The target is a DUF7660 domain-containing protein from Actinomycetes, possibly a single domain of it: MTMPAPDLSGITSRQELAAYLLRLAQRVEQGEIRQENEQSVDYVKAAAYWTRSMHGFFANQGKETPEQPDWALIAMIFSAAFIYE

The starting binder is a nanobody (VHH): QVQLVESGGGSVQAGGSLRLSCAASGTTGGIFALGWFRQAPGKEREGVAALDLLAGSTYYADSVKGRFTVSLDNAKNTVYLQMNSLKPEDTALYYCAAEALRRRDSGPGGSQIYWGQGTQVTVSA

Co-folded model of the target and the binder:
């Protein structure tokens, strides 16, 4: 077993994405996920920077960067935006 | 710069229990996965248990399923490995690992794995 990649593949609909985002926000508020980007503009910038550079993340996992977004990739971008510096 | 410090190792008889701790410090904000690995003498390092922090999922090697439990105390920034029903074949140096998103000012996007120095677990027959 190697270090697990984040597996958000269970998020396959807009309803599941919305539920995930609400839980993600709760976990940040509760301190379960450390928030590095406290201002909303910084959060959006972090999302943009990570999205531009996500190929490195997928390459570390031996994966190709997705050509088309799906609900799971959207969930990943929102999650990364909280922690990507 | 993530520093990981393991503790809780020791000697125990077969059937006993131990709880390992791994305290994380430094720039821990980008961590998205935590794990426990072990290496016995003359063997390759193998993964034991892991947490996918984004999905909230846990993973275990087949050899430890049902006996070991990984957990996280967010307030203490500490990951634990509860080891029950220990066997001599569990004897190894146990390492904590954390994988974090690489800081954007440190090059292209990606991730980096950080390792602790390890704590010894010895299980007598």
């Amino acid at each position: 077993m190697t270090m697990p990649a984040p597996d958000l593949s269970g998020i396959t609909s807009r309803q599941e994405l919305a539920a995930y985002l609400l839980r993600l926000a709760q976990r940040v508020e509760q301190g379960e996920i450390r928030q590095e980007n406290e201002q909303s503009v910084d959060y959006v910038k972090a999302a943009a920077y990570w999205t531009r550079s996500m190929h490195g993340f997928f390459a570390n996992q031996g994966k190709e960067t997705p050509e088309q977004p799906d609900w799971a990739l959207i969930a990943m971008i929102f999650s990364a935006a909280f922690i990507y510096e | 710069q993530v520093q990981l410090v393991e503790s809780g190792g020791g000697s125990v008889q077969a059937g006993g229990s131990l709880r390992l701790s791994c305290a994380a410090s430094g720039t821990t904000g980008g961590i998205f996965a935590l794990g426990w690995f072990r290496q016995a003498p003359g063997k390759e390092r193998e993964g034991v248990a892991a947490l996918d922090l984004l999905a909230g999922s846990t993973y275990y090697a087949d050899s430890v399923k049902g006996r070991f439990t990984v957990s996280l105390d967010n307030a203490k920034n500490t990951v634990y490995l509860q080891m029950n029903s220990l066997k001599p074949e569990d004897t190894a140096l146990y390492y904590c690992a954390a994988e974090a998103l690489r800081r954007r000012d440190s090059g292209p996007g990606g991730s980096q794995i950080y390792w602790g120095q390890g704590t010894q677990v010895t299980v007598s027959a």

The site combines the target's N-terminal tail, a helical surface that includes R27, Y49, F57 and N60, and the C-terminal residues I83 to E85. The nanobody meets it with its CDR loops and some framework residues, numbered here sequentially along the chain.

All structures and effects of sequence changes are inferred from computer predictions, not measured. Each mutant is compared with the working design, initially the starting binder.

What does G26->S/G110->K/S111->M do? In CDR1, G26 has no steady contact. In CDR3, G110 grazes the target's G56, F57 and N60, and S111 hydrogen-bonds to that N60.

Result: The mutant is expected to be a much weaker binder and is dropped. No reliable pose emerges. Methionine lacks serine's hydroxyl, but the replacements cannot be judged separately.

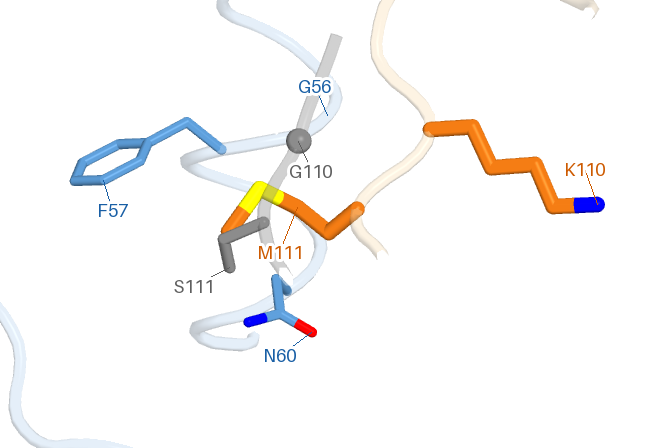
S111->M and G110->K near the target's G56, F57 and N60, with old side chains gray, new ones orange and target residues blue. The close-ups each come from a single predicted structure, whose polar contacts are dashed; the text counts only contacts that most of the models share.

Can CDR2 take an aromatic ring, L53->F? The leucine hydrogen-bonds through its backbone to the target's R27.

Result: This is a poorer predicted binder. The backbone bond survives and new packing appears along the target's tail, but the binder's D52 loses its hydrogen bond to the target's D7. The ring may shift the loop without finding a partner itself.

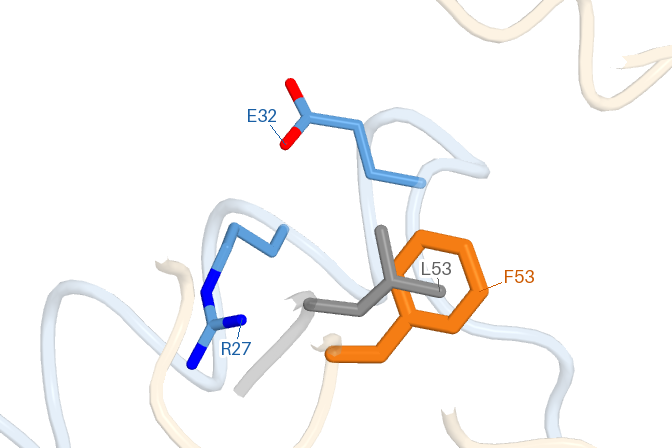
L53->F with the target's R27 and E32.

How does G29->L/A50->L/R103->S fare? G29 in CDR1 lies loosely by the target's R34, E36 and I83, A50 in CDR2 packs against its P4, and R103 in CDR3 forms a salt bridge with its E85.

Result: The combination is predicted to be strongly deleterious. L29 reaches the target's E36 and L50 adds its M3, but S103 hardly meets E85. Losing the salt bridge is a plausible cost, as is placing a hydrophobic leucine against a glutamate.

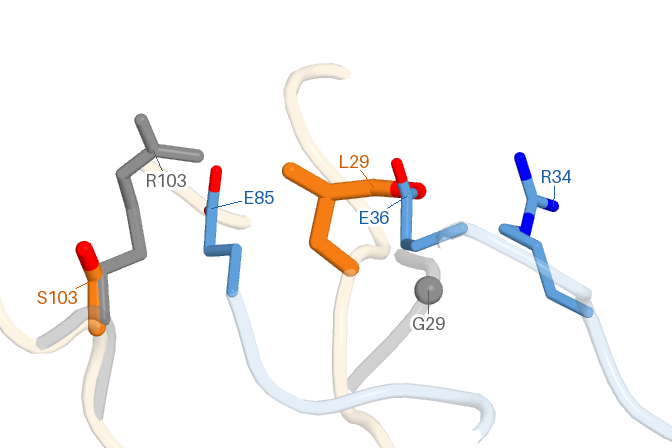
G29->L and R103->S with the target's R34, E36 and E85.

What about L53->S/L101->F/R102->E? L53 makes its backbone bond to the target's R27. In CDR3, L101 rests on the target's F57, A80, I83 and Y84, while R102 only brushes Y84.

Result: The set is predicted to be neutral and is not kept. S53 retains the bond, which needs no particular side chain, and E102 stays peripheral. F101 adds the target's W50, but the binder's D52 again loses its bond to the tail, so gains and losses may cancel.

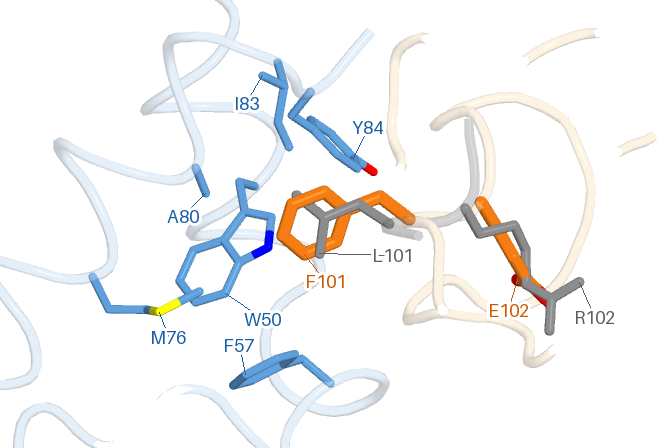
L101->F and R102->E with the target's W50, F57, I83 and Y84.

What follows from the polar replacements G29->D/G30->S/Y59->Q? Both CDR1 glycines sit lightly by the target's I83, with G29 also near its R34 and E36. Y59 in CDR2 packs against the target's P4.

Result: A much poorer predicted binder results, with no dependable pose. Aromatic rings pack well on proline, so the tyrosine may be missed, and the loop may also need its flexible glycines.

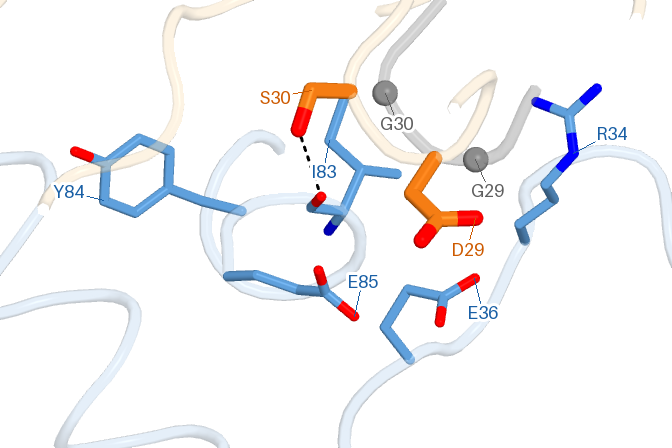
G29->D and G30->S near the target's R34, E36 and I83.

And G30->F alone? This glycine makes only glancing contact with the target's I83.

Result: The replacement is predicted to be strongly deleterious. F30 does pack on I83, but the binder's L101 loses the target's Y84. Glycine may permit a loop shape or close fit that a side chain disturbs.

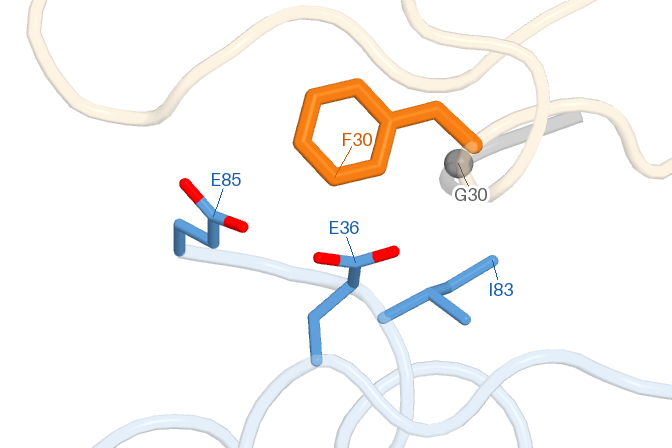
G30->F with the target's E36, I83 and E85.

What does a methyl group do in CDR3, as G109->A? The glycine skims the target's S53, G56 and F57.

Result: The change is predicted to be neutral, so the starting binder stays. A109 packs against the target's S53 and Y84, while the binder's S111 loses a hydrogen bond to N60, perhaps an even trade.

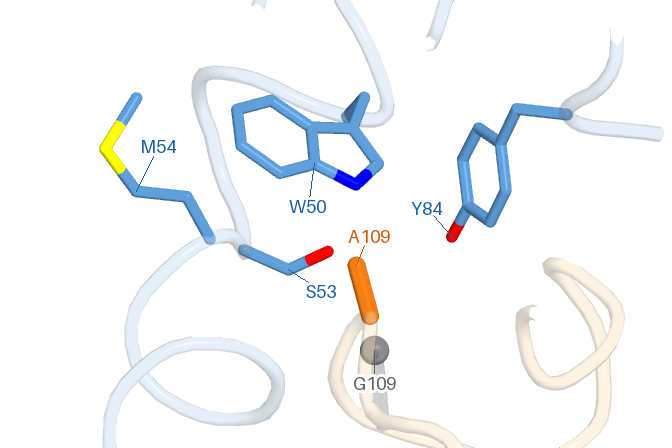
G109->A with the target's W50, S53, M54 and Y84.

How does A97->F fare at the base of CDR3? The alanine just reaches the target's M3.

Result: This mutant is expected to be a far weaker binder. F97 packs on M3, and the binder's L54 loses the target's M76. These contacts hardly explain so large a drop, though the ring may crowd the nanobody's own fold.

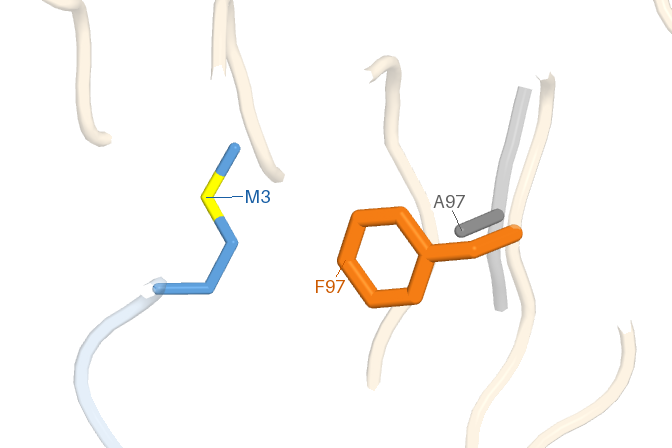
A97->F with the target's M3.

What happens with G30->S/E99->I/L101->I? G30 grazes the target's I83, E99 in CDR3 grazes its M3, and L101 covers its hydrophobic patch of F57, A80, I83 and Y84.

Result: The predicted effect is strongly deleterious, and the pose becomes uncertain. Another replacement of G30 is involved, though either isoleucine could also be responsible.

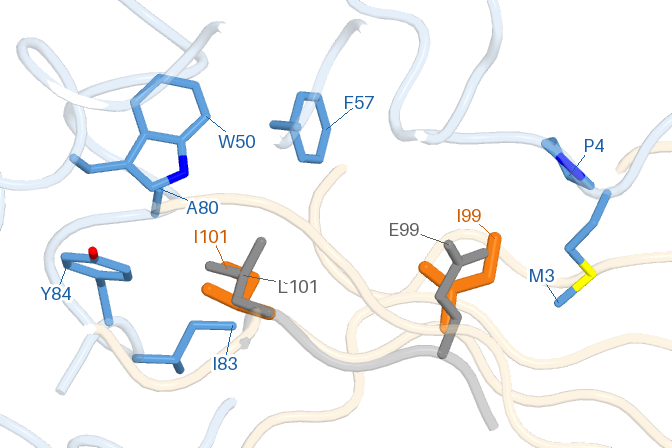
L101->I and E99->I near the target's M3, F57, I83 and Y84.

Does side-chain branching matter in CDR2, with L54->I? The leucine packs against the target's P6, M76 and S79, and its backbone hydrogen-bonds to Y20 and R27.

Result: The mutant is a better predicted binder and becomes the working design. I54 keeps those contacts and adds the target's L8. Branching nearer the backbone seems to fit this hydrophobic space between tail and helices more closely.

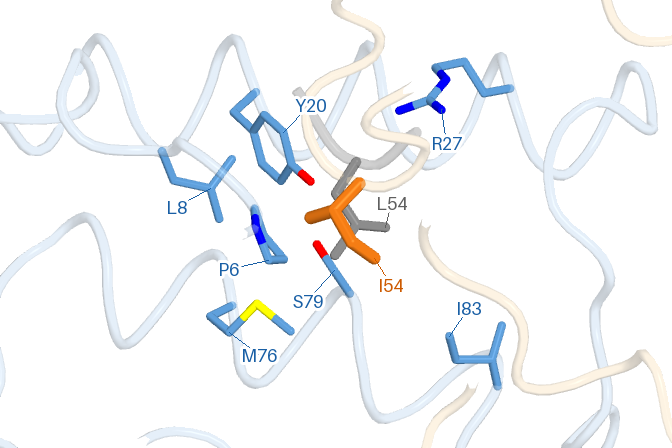
L54->I with the target's P6, L8, Y20, R27, M76 and S79.

What does E99->R/R102->G/G109->A do within CDR3? These residues make only light contact, with the target's M3, Y84 and G56 respectively.

Result: Together they are predicted to be neutral and are left behind. R99 packs on the target's M3, and A109 packs on its S53 and Y84 while forming backbone bonds with S53 and F57. G102 remains marginal. The contacts do not explain why this brings no gain.

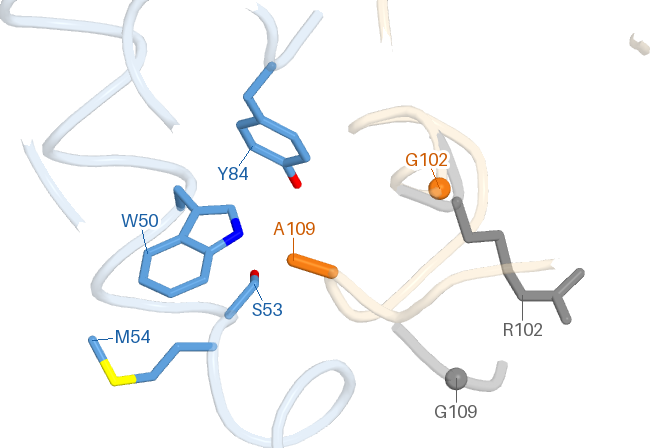
G109->A and R102->G with the target's W50, S53 and Y84, the old binder laid onto the new pose.

How about G110->R by itself? The glycine hovers over the target's G56, F57 and N60.

Result: A weaker binder is expected, although R110 packs on the target's G56 and the binder's G109 gains a backbone bond to F57. The arginine finds no charged partner, which may leave little return for the lost flexibility.

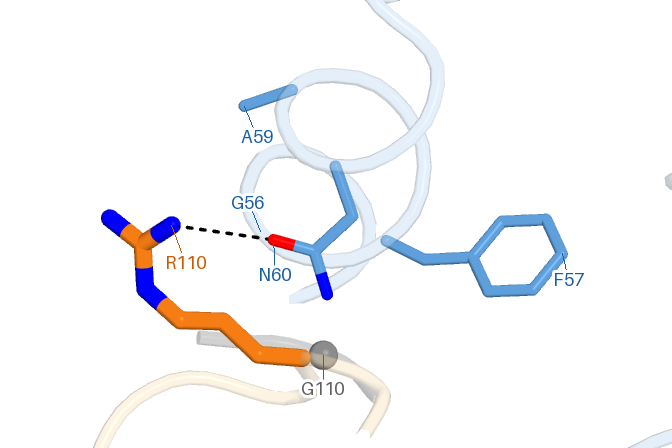
G110->R with the target's G56, F57, A59 and N60.

What comes of F32->L/E99->R/G109->A? F32 in CDR1 packs against the target's P6 and F57, while E99 and G109 lightly touch its M3 and G56.

Result: This is expected to be a stronger binder, and all three replacements enter the working design. L32 keeps only P6. R99 lies along the target's M3 to A5, hydrogen-bonding to the backbone of M3 and P4. A109 nestles against the target's W50, S53 and Y84, with backbone bonds to S53 and F57. The earlier mutant with R99 and A109 was neutral, so the difference lies in L32, in retaining R102, or in both. The smaller leucine may let CDR3 settle closer.

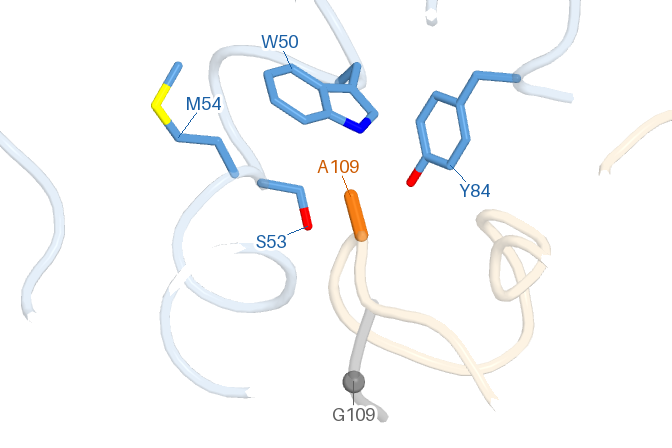
G109->A with the target's W50, S53, M54 and Y84, the old binder laid onto the new pose.

What is the effect of A33->V/I54->L/P108->S? A33 in CDR1 sits on the target's P4. I54 packs against its P6, L8 and S79 and bonds to Y20 and R27, and P108 in CDR3 leans on its H55.

Result: The mutant is a poorer predicted binder. V33 touches more of the tail, but L54 loses L8 and the backbone bonds, and S108 has no steady contact. Undoing the earlier gain at position 54 is a likely contributor.

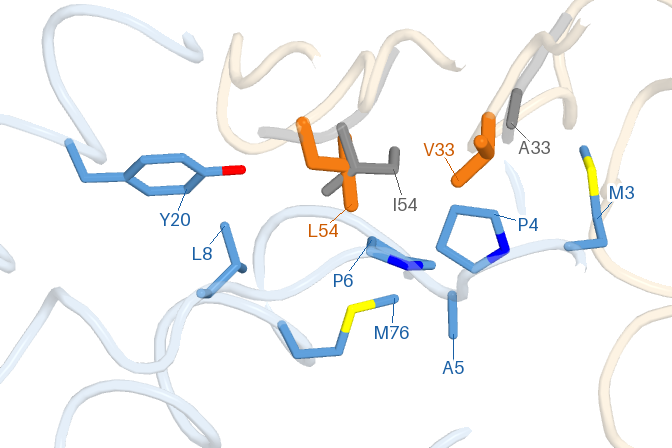
I54->L and A33->V with the target's M3 to P6, L8, Y20 and M76.

How does G30->R/A55->D/A98->S fare? All three contacts are faint: G30 with the target's I83, A55 in CDR2 with its D7, L8 and R27, and A98 in CDR3 with its M3.

Result: The combination is predicted to be strongly deleterious and yields no trustworthy pose. Losing G30 is again a suspect, and D55 might be repelled by the target's D7.

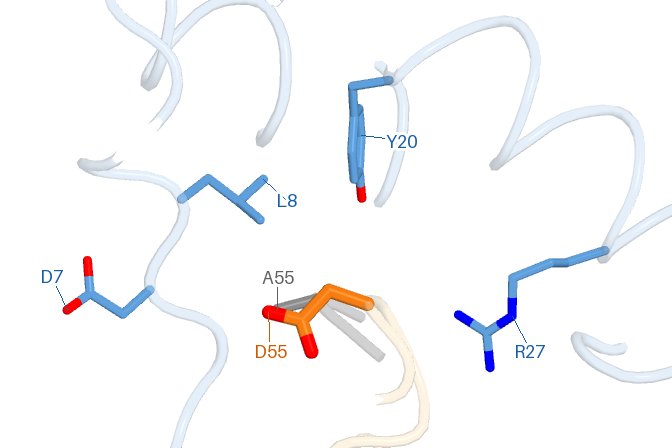
A55->D near the target's D7, L8, Y20 and R27.

What does a larger side chain do, as A109->L? The alanine packs against the target's W50, S53 and Y84 and forms backbone bonds with S53 and F57.

Result: It is expected to be a weaker binder. L109 keeps its packing on S53 and Y84 but loses W50 and the hydrogen bonds, and the binder's P108 leaves the target's H55. Leucine probably holds the loop too far from the helix.

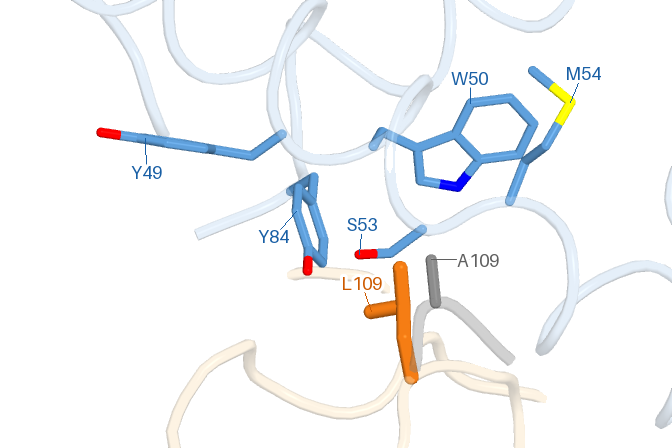
A109->L with the target's Y49, W50, S53 and Y84.

What about G56->E/P108->S/G110->R? The binder's G56 in CDR2 scarcely meets the target's R27. P108 packs on the target's H55, and G110 skims its G56, F57 and N60.

Result: The set is predicted to be beneficial and becomes the working design. E56 forms salt bridges with the target's R23 and R27, despite the like charge of its E32 nearby. R110 packs on the target's G56 and N60, while S108 makes only light contacts. R110 alone was unfavorable in an earlier background, so the salt bridges are the likeliest source of the gain, though no mutant isolates them.

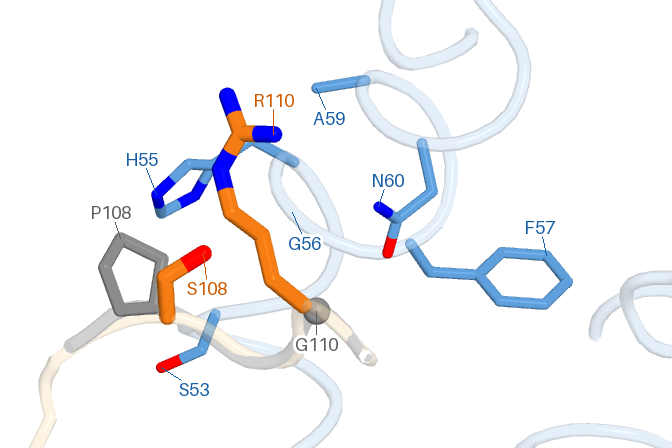
G110->R and P108->S with the target's S53, H55, G56 and N60.

The best design carries F32->L/L54->I/G56->E/E99->R/P108->S/G109->A/G110->R. It has a confidently modelled interface and is expected to be a much stronger binder than the start.

Its sequence is: QVQLVESGGGSVQAGGSLRLSCAASGTTGGILALGWFRQAPGKEREGVAALDLIAESTYYADSVKGRFTVSLDNAKNTVYLQMNSLKPEDTALYYCAARALRRRDSGSARSQIYWGQGTQVTVSA

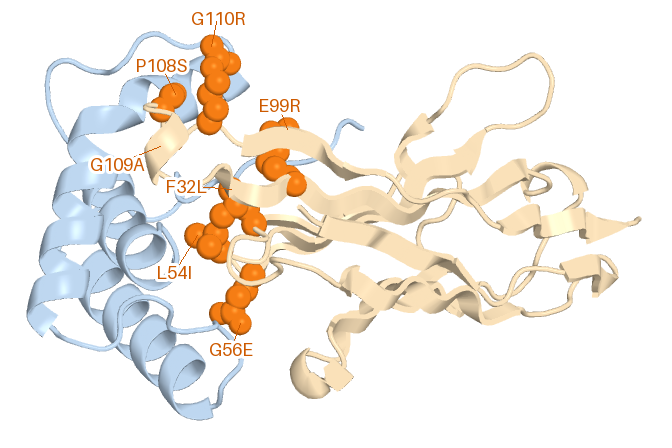
The whole final complex, with the target pale blue, the binder pale orange and side chains that differ from the start as orange spheres.

The predictions favor a binder that grips both the target's tail and its helices. Along the tail, the binder's L32, A33, F37, A50 and Y59 supply packing, while D52 and R99 hydrogen-bond to the target's backbone. Isoleucine at binder position 54, against the target's P6 and L8, is the best-isolated gain. An acidic residue at binder position 56 appears to suit the target's R23 and R27.

In CDR3, the favored pattern is a hydrophobic residue at 101 against the target's I83 and Y84, R104 across its Y49, Y84 and E85, a small residue at 109 that allows backbone bonds to the helix, and S111 bonded to its N60.

The predictions argue against bulky replacements at binder positions 53, 97 and 109, and for keeping G30, since every mutant without it is a far poorer predicted binder. On this target, added packing often fails to pay when it displaces contacts the loops already make.